# Designing a minibinder for a Shewanella DUF2000 protein

The target is a DUF2000 domain-containing protein from Shewanella, possibly one domain of it.

Target sequence: MKYFAIINKKADIIHQLNALAHMSLGLGHQLSDESSHFHDYIDGSGGIHPNISMYPFIIYSSKNSNQIKRIKAELIALECRHTNFLHTMLEGGHEEQVKQTREIDSENLEYIGLCGRSNDESVLALLKKLSLYR

Starting binder: SMTPKEILARAKELLFAGKQAINLGENTDRADEGEEDGNIAERSLRELESLLEKVGKDLSKKDAKKVKKEMKKLKKELKKHLKAFKKEKKANA

This is the structural model for those sequences.
Amino acid sequence: MKYFAIINKKADIIHQLNALAHMSLGLGHQLSDESSHFHDYIDGSGGIHPNISMYPFIIYSSKNSNQIKRIKAELIALECRHTNFLHTMLEGGHEEQVKQTREIDSENLEYIGLCGRSNDESVLALLKKLSLYR
Amino acid sequence: SMTPKEILARAKELLFAGKQAINLGENTDRADEGEEDGNIAERSLRELESLLEKVGKDLSKKDAKKVKKEMKKLKKELKKHLKAFKKEKKANA
Repeated sequence: MKYFAIINKKADIIHQLNALAHMSLGLGHQLSDESSHFHDYIDGSGGIHPNISMYPFIIYSSKNSNQIKRIKAELIALECRHTNFLHTMLEGGHEEQVKQTREIDSENLEYIGLCGRSNDESVLALLKKLSLYR
Repeated sequence: SMTPKEILARAKELLFAGKQAINLGENTDRADEGEEDGNIAERSLRELESLLEKVGKDLSKKDAKKVKKEMKKLKKELKKHLKAFKKEKKANA
């Protein structure tokens, strides 16, 4: 089982980080029915450090928004649960972001990132076509 | 088992995926990307057909008609897309 993210390298680095953070939170919420792989870490003095996922989290890069759009369409067909982050989610308050997203047709949205979790060989093979984030 | 709401949501996702793939294929001048986009749309349609065959009876009559109408439109667009790439392949051979 692996978590993965795909980050649009054309976006500013601050936007890439914001997208990764928000998407990871949203994915964690969406997948909360399957969260038994989160365990606390105990250090050498018995200190307890709140859990992170025991699964690897691999970050890939994309050249542009269209590459992410293609992967999203494939993930939908493969029934891979995922979330994505759009250019309309970068700035402004929640109400402004909802309004801007509603006003833009799907083909005109710019994808900053996408993330998911899978152990499906078809999903993993799809991800191997991407470069690791550098 | 899926509820009628879940069946409709899944059908809408598959229609979205197929339509997005065709839009991407119409906006690329790269033959390899256009072929890939056609394959994505075809897979989305196959998954939608399988969904409707298995659980389509659980949709309301209104929702089933709307999904089938959108599916027919998408099939027509996909056929047009595939013909364009067959013609391009023949001209380049």

All structures and outcomes here come from a model's predictions, not from experiments.

## Step 1

In the binder's first helix, Glu13 grazes target Ile76, Leu14 grazes Ile76 and Ala77, and Ala17 packs against Ala73 and Ile76. What do p.Glu13Asn, p.Leu14Ile and p.Ala17Ile do together?

Result: Predicted binding is greatly reduced, with no reliable placement on the target. Isoleucine may overfill position 17, but no replacement is isolated. The starting design remains the incumbent.

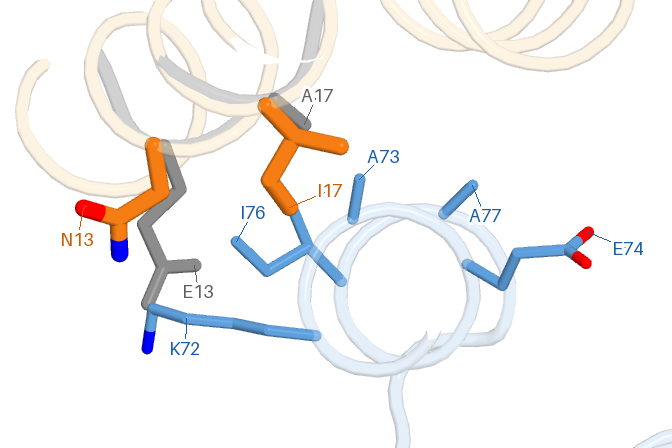
Positions 13 and 17 overlaid on the earlier pose, with old side chains gray, p.Glu13Asn and p.Ala17Ile orange, and target residues including Ala73 and Ile76 blue. In every panel, a dashed line is a polar contact in that particular model; the text counts only contacts that most of the models share.

## Step 2

Binder Gln20, in the first helix, rests against target Lys69. How does p.Gln20Leu fare?

Result: Predicted binding is essentially unchanged, so glutamine stays. Leucine keeps the contact, probably because either side chain can lie along lysine's hydrocarbon stem.

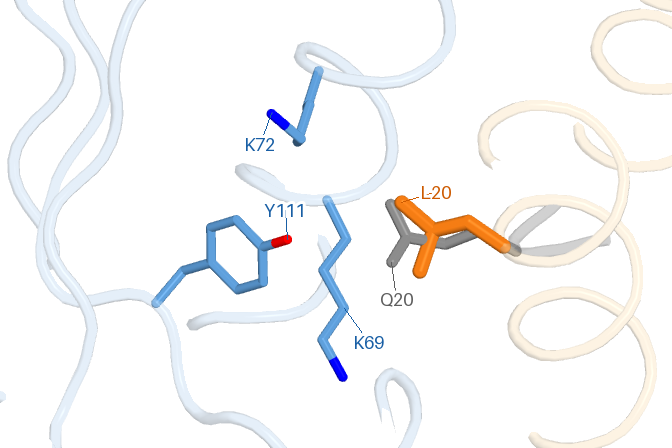
p.Gln20Leu beside target Lys69, Lys72 and Tyr111.

## Step 3

Binder Ser44, in the second helix, just reaches target Ala77. What follows from p.Ser44Val?

Result: Predicted binding is improved, giving a new incumbent. Valine brushes target Ala73 and Ala77, and binder Glu13 now packs against target Ile76. A small nonpolar group plausibly suits these alanines better than a hydroxyl.

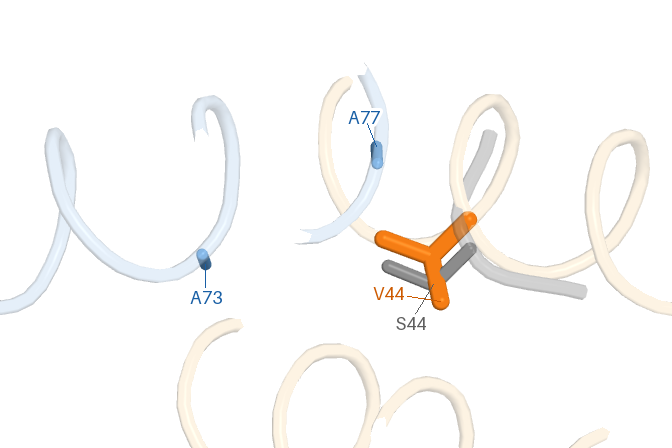
p.Ser44Val beside target Ala73 and Ala77.

## Step 4

Binder Gln20 still rests against target Lys69. What does p.Gln20Leu do with Val44 present?

Result: The variant is far less likely to bind, by the model, which cannot dock it confidently. It is dropped. The contacts do not explain the difference from step 2.

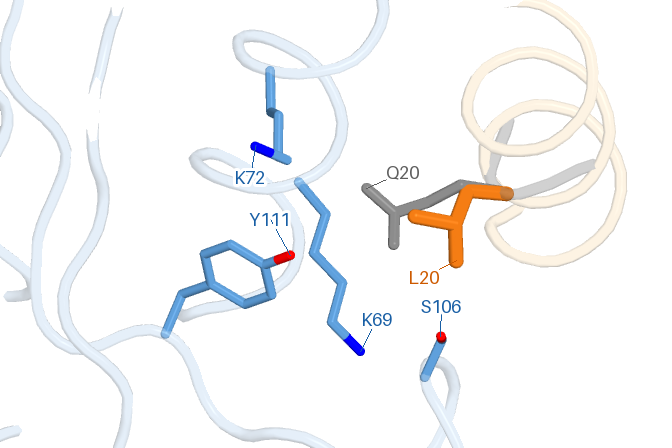
p.Gln20Leu overlaid on the earlier pose, near target Lys69, Lys72 and Tyr111.

## Step 5

Binder Glu33, in the second helix, packs against target Arg70 and forms a salt bridge with it. What is the effect of p.Glu33Ser?

Result: Predicted binding is sharply reduced, and no dependable pose emerges. Short, neutral serine presumably cannot replace the charge pair, and the incumbent stands.

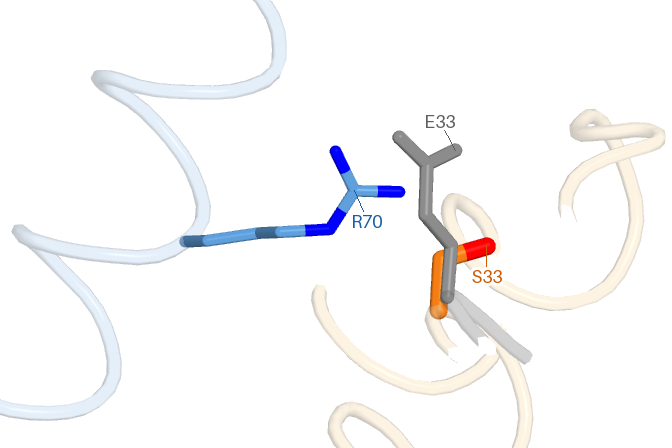
p.Glu33Ser overlaid on the earlier pose, near target Arg70.

## Step 6

Binder Gln20 lies against target Lys69, while His81, in the third helix, has no stable target contact. How do p.Gln20Leu and p.His81Tyr fare together?

Result: By the model, this design is more likely to bind, and it becomes the incumbent. Leu20 packs against target Lys69, Tyr81 makes no lasting contact, and binder Phe16 leaves target Ser106. Only Tyr81 separates this variant from step 4, so it may help indirectly, perhaps through the binder's fold.

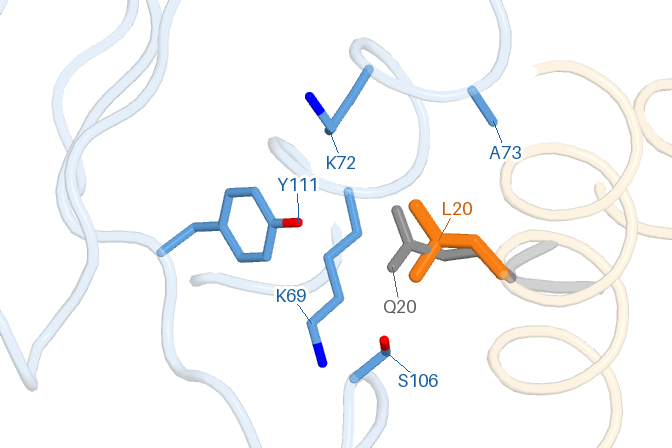
p.Gln20Leu among target Lys69, Lys72 and Tyr111.

## Step 7

The binder's first-helix Leu24 packs against target Asn66, Lys69 and Arg70. In its second helix, Glu36 lies near the like-charged target Glu74, and Glu47 rests on target Ala77. What comes of p.Leu24Ala, p.Glu36Leu and p.Glu47Ile?

Result: Predicted binding is improved, and all three enter the incumbent. Ala24 retains target Asn66 and Arg70, Leu36 grazes Arg70, and Ile47 covers Ala77. Binder Arg10 gains a hydrogen bond to the target's Ala77 backbone, binder Asn23 bonds to target Lys69, and binder Leu20 reaches target Tyr111. Less crowding and less repulsion may both help, though credit cannot be divided.

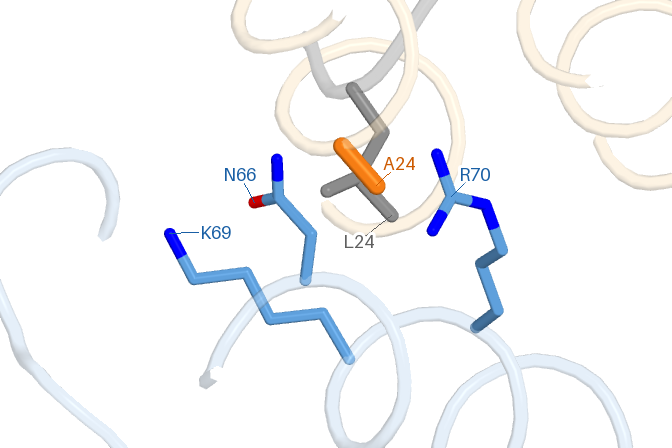
p.Leu24Ala beside target Asn66, Lys69 and Arg70.

## Step 8

The binder's first-helix Phe16 packs against target Lys72 and Ile76, and its Ala24 against Asn66 and Arg70. Its second-helix Asp37 salt-bridges target Arg70. What happens with p.Phe16Leu, p.Ala24Gly and p.Asp37Gln?

Result: The set is discarded, as predicted binding is greatly reduced. Leu16 only skims target Lys72 and Ser106. Gly24 makes a backbone hydrogen bond to target Arg70, which Gln37 scarcely reaches. Lost packing, lost charge and glycine's helix-loosening tendency could each contribute.

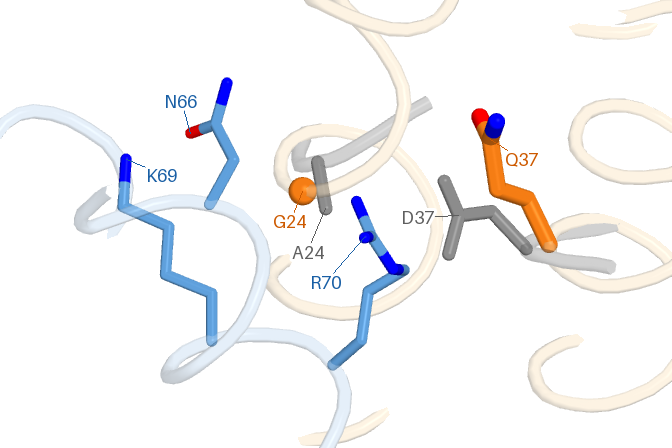
p.Ala24Gly and p.Asp37Gln near target Asn66, Lys69 and Arg70.

## Step 9

Binder Arg30, in a loop, sits near another positive charge, target Lys63. How does p.Arg30Met fare?

Result: Predicted binding is reduced, so arginine stays. Met30 finds no stable contact, binder Asn27 loses target Asn66, and binder Glu33 stops packing against target Arg70. Arginine may organize its neighbors, outweighing any repulsion.

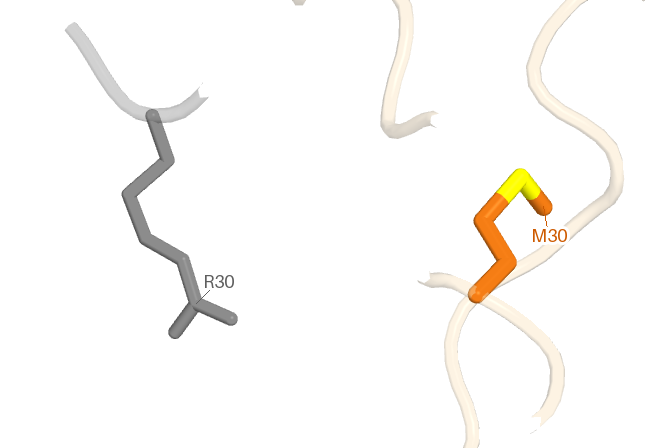
p.Arg30Met with the old binder overlaid on the new pose, and no target residue near enough to draw.

## Step 10

Binder Leu20 packs against target Lys69, Lys72 and Tyr111, and binder Ala24 against target Asn66 and Arg70. What do the reversions p.Leu20Gln and p.Ala24Leu do?

Result: The model rates this variant less likely to bind, and the incumbent holds. Gln20 bonds to the target's Lys69 backbone but loses Lys72 and Tyr111, while Leu24 adds Lys69. Binder Asn23 and Asn27 lose their hydrogen bonds to the target, possibly because extra bulk holds the helix away.

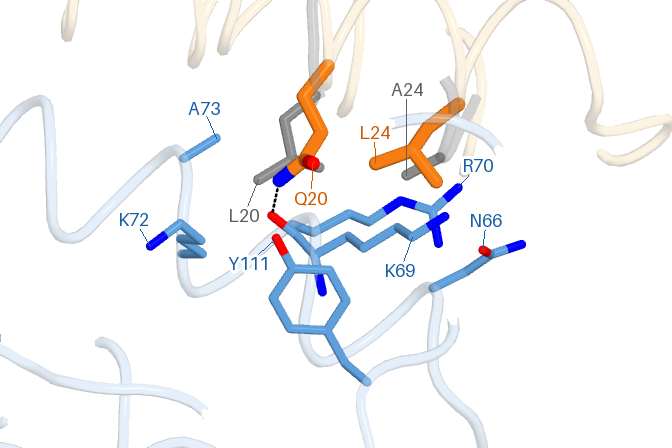
p.Leu20Gln and p.Ala24Leu near target Asn66, Lys69, Arg70 and Tyr111.

## Step 11

Binder Glu33 now salt-bridges both target Lys63 and Arg70. What follows from p.Glu33Arg?

Result: Predicted binding is heavily reduced, and glutamate is retained. Arg33 holds no steady contact, as expected of a positive side chain facing positive partners. With step 5, this suggests a need for negative charge.

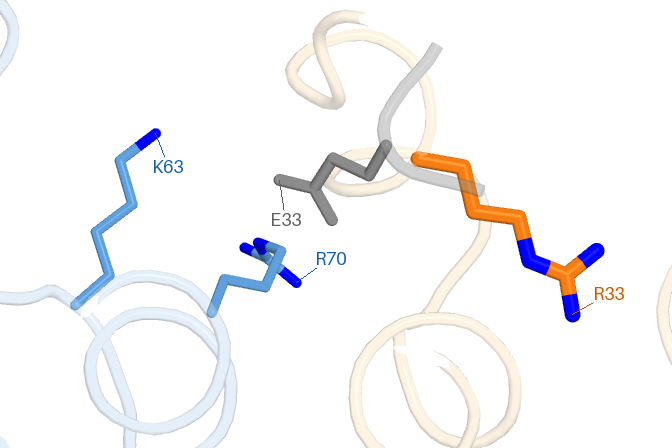
p.Glu33Arg near target Lys63 and Arg70.

## Step 12

Binder Ile40, in the second helix, packs against target Glu74. What is the effect of p.Ile40Tyr?

Result: This design is much less likely to bind, by the model, and is set aside. Yet Tyr40 packs against target Ala73 and Glu74 and hydrogen-bonds to their backbone. These contacts do not explain the decline, though the ring may fit awkwardly.

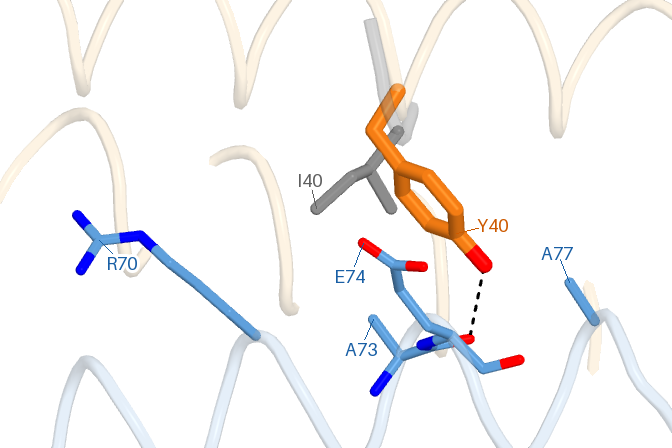
p.Ile40Tyr among target Arg70, Ala73, Glu74 and Ala77.

## Step 13

Binder Ala24 sits against target Asn66 and Arg70. What does p.Ala24Gln do?

Result: Predicted binding is greatly reduced, so alanine remains. Gln24 hydrogen-bonds to target Asn66, but binder Asn23 and Asn27 lose their own bonds, and binder Leu20 leaves target Tyr111. The longer side chain seems to displace more than it adds.

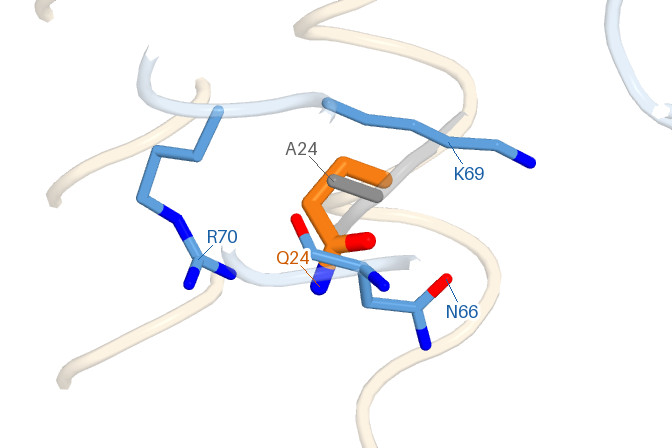
p.Ala24Gln beside target Asn66, Lys69 and Arg70.

## Step 14

Binder Glu33 pairs with target Lys63 and Arg70, and binder Ile47 covers target Ala77. How do p.Glu33Val and p.Ile47Val fare?

Result: Predicted binding is reduced, and neither is kept. Val33 has no lasting contact, Val47 merely grazes target Ala77, and binder Asn27 stops packing against target Asn66. The missing salt bridges are a likely cause, though thinner packing may contribute.

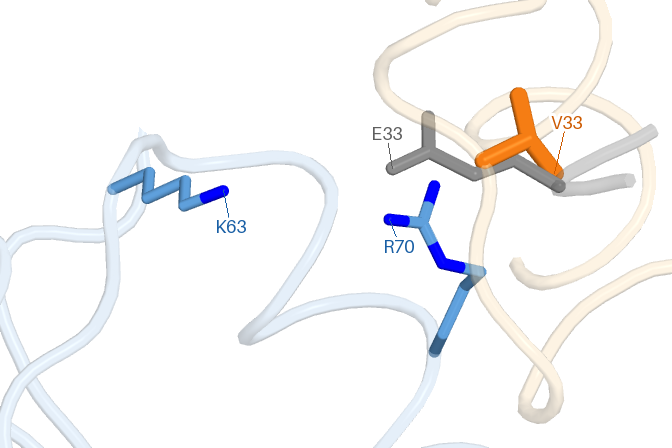
p.Glu33Val near target Lys63 and Arg70.

## Step 15

The binder's loop Arg30 lies near target Lys63, and its Ile47 rests on target Ala77. What comes of p.Arg30Lys and p.Ile47Leu?

Result: By the model, the variant is far less likely to bind, leaving the incumbent in place. The pose shifts, and Leu47 keeps target Ala77 while Lys30 has no stable partner. Binder Asn27 and Glu33 lose the same contacts as in step 9, hinting that positive charge alone cannot replace arginine, though Leu47 may share responsibility.

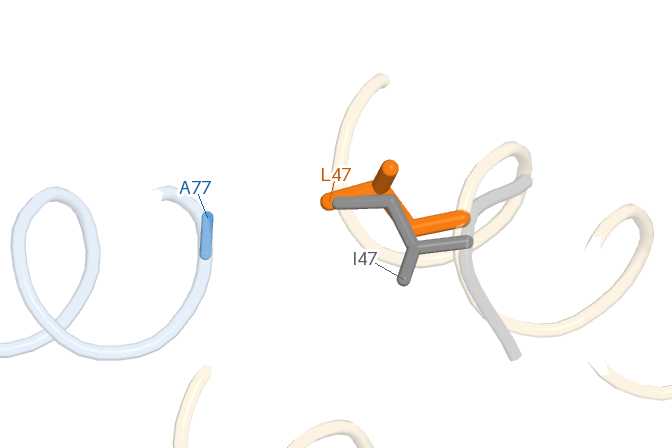
p.Ile47Leu beside target Ala77.

## Step 16

The binder's first-helix Arg10 hydrogen-bonds to the backbone of target Ile76 and Ala77 and packs against Glu79. Binder Ile40 rests on target Glu74. What happens with p.Arg10Val and p.Ile40Lys?

Result: No trustworthy pose is found, and with predicted binding sharply reduced, both are dropped. Valine cannot make arginine's hydrogen bonds, and lysine may be repelled by target Arg70. Either could be responsible.

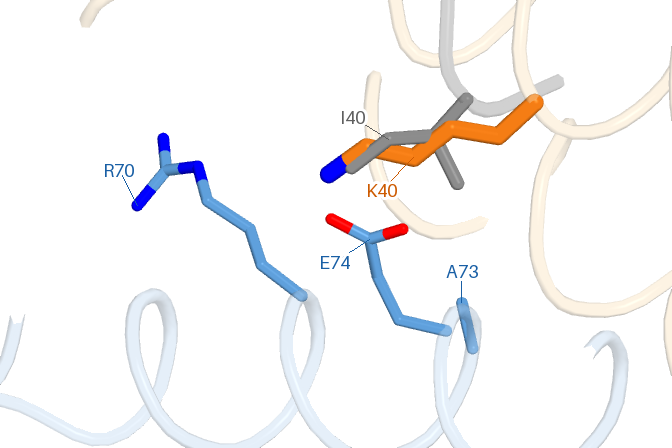
p.Ile40Lys overlaid on the earlier pose, near target Arg70, Ala73 and Glu74.

## Step 17

Binder Ala24 touches target Asn66 and Arg70, while the binder's third-helix Lys86 has no steady target contact. What do p.Ala24Leu and p.Lys86Glu do?

Result: Predicted binding is reduced, and the incumbent stays. Leu24 adds target Lys69, and Glu86 finds no partner. Binder Asn23 and Asn27 again lose their hydrogen bonds, which points toward crowding at position 24 without excluding an effect of Glu86.

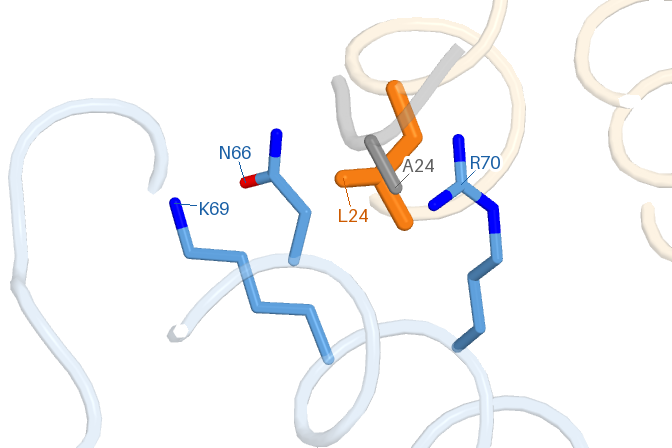
p.Ala24Leu beside target Asn66, Lys69 and Arg70.

## Step 18

Binder Glu13 and Phe16 pack against target Ile76, with Phe16 also on Lys72. Binder Asp37 salt-bridges target Arg70. How do p.Glu13Tyr, p.Phe16Val and p.Asp37Glu fare?

Result: The model makes this design far less likely to bind, so none is adopted. Tyr13 hydrogen-bonds to target Lys72 and His82, but Val16 only brushes Ser106. Neither Glu37 nor binder Glu33 pairs with target Arg70. The lost ring and salt bridges probably outweigh the new bonds.

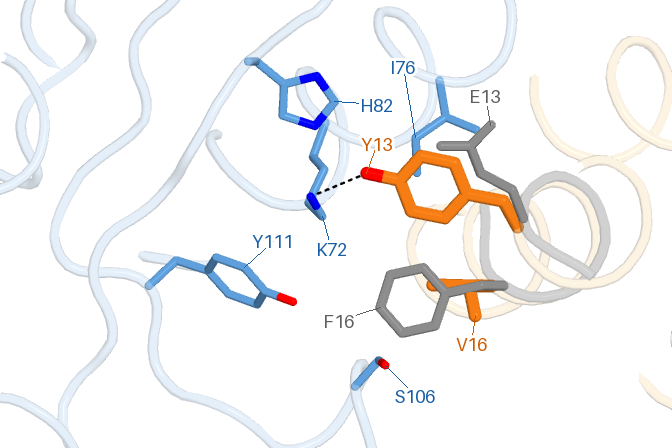
p.Glu13Tyr and p.Phe16Val near target Lys72, Ile76, His82 and Ser106.

## Step 19

Binder Phe16, Ala17 and Leu20 together cover target Lys69, Lys72, Ala73, Ile76 and Tyr111. What follows from p.Phe16Trp, p.Ala17Glu and p.Leu20Ser?

Result: Predicted binding is greatly reduced, no convincing pose appears, and the incumbent stands. A larger ring, a charge against nonpolar surface and lost leucine packing are all plausible causes.

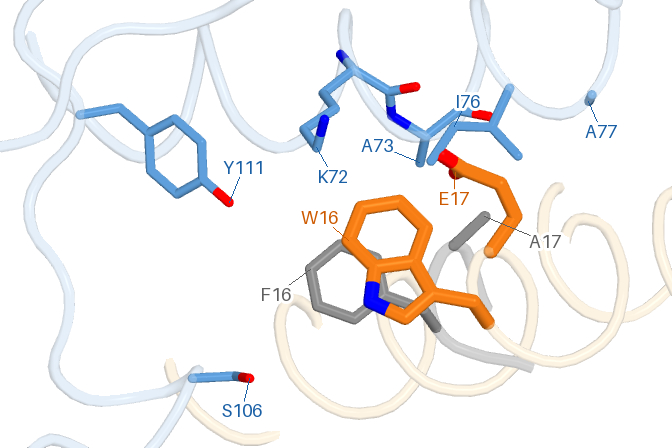
p.Phe16Trp and p.Ala17Glu overlaid on the earlier pose, near target Lys72, Ala73 and Ile76.

## The final design

The best design comes from step 7 and carries p.Gln20Leu, p.Leu24Ala, p.Glu36Leu, p.Ser44Val, p.Glu47Ile and p.His81Tyr. Its predicted binding is greatly improved over the start, and its modelled interface is confident.

Final binder: SMTPKEILARAKELLFAGKLAINAGENTDRADEGELDGNIAERVLRILESLLEKVGKDLSKKDAKKVKKEMKKLKKELKKYLKAFKKEKKANA

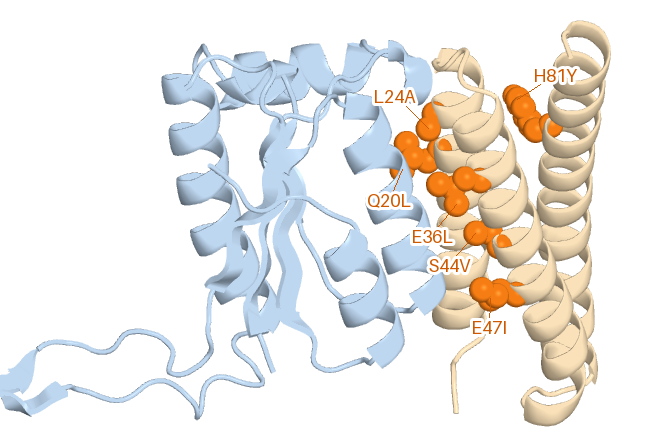
The final complex, with the target pale blue, the binder pale orange and side chains that differ from the start as orange spheres.

## What this target wants

The predictions favor two binder helices lying against the target helix that runs through Asn66 to Ala77. The clearest single-replacement evidence supports binder Glu33 facing target Lys63 and Arg70, small Ala24 against Asn66 and Arg70, compact Ile40 on Glu74, and nonpolar Val44 near Ala73 and Ala77. The binder's loop Arg30 is favored too, despite a neighboring positive charge.

Evidence from combined replacements is less certain. It favors binder Asp37 paired with target Arg70, Arg10 bonding to the target backbone, and nonpolar packing from Phe16, Ala17, Leu20 and Ile47. Leu20 depends on context and is accepted alongside Tyr81. Binder Asn23, Asn27 and Arg43, never replaced, supply modelled polar links to target Lys69, Asn66 and Glu74, respectively.

The predictions argue against bulk at binder position 24, tyrosine at 40, loss of the acid at 33, and probably smaller side chains at 16. A new hydrogen bond is no guarantee of improvement, especially when it displaces neighboring contacts.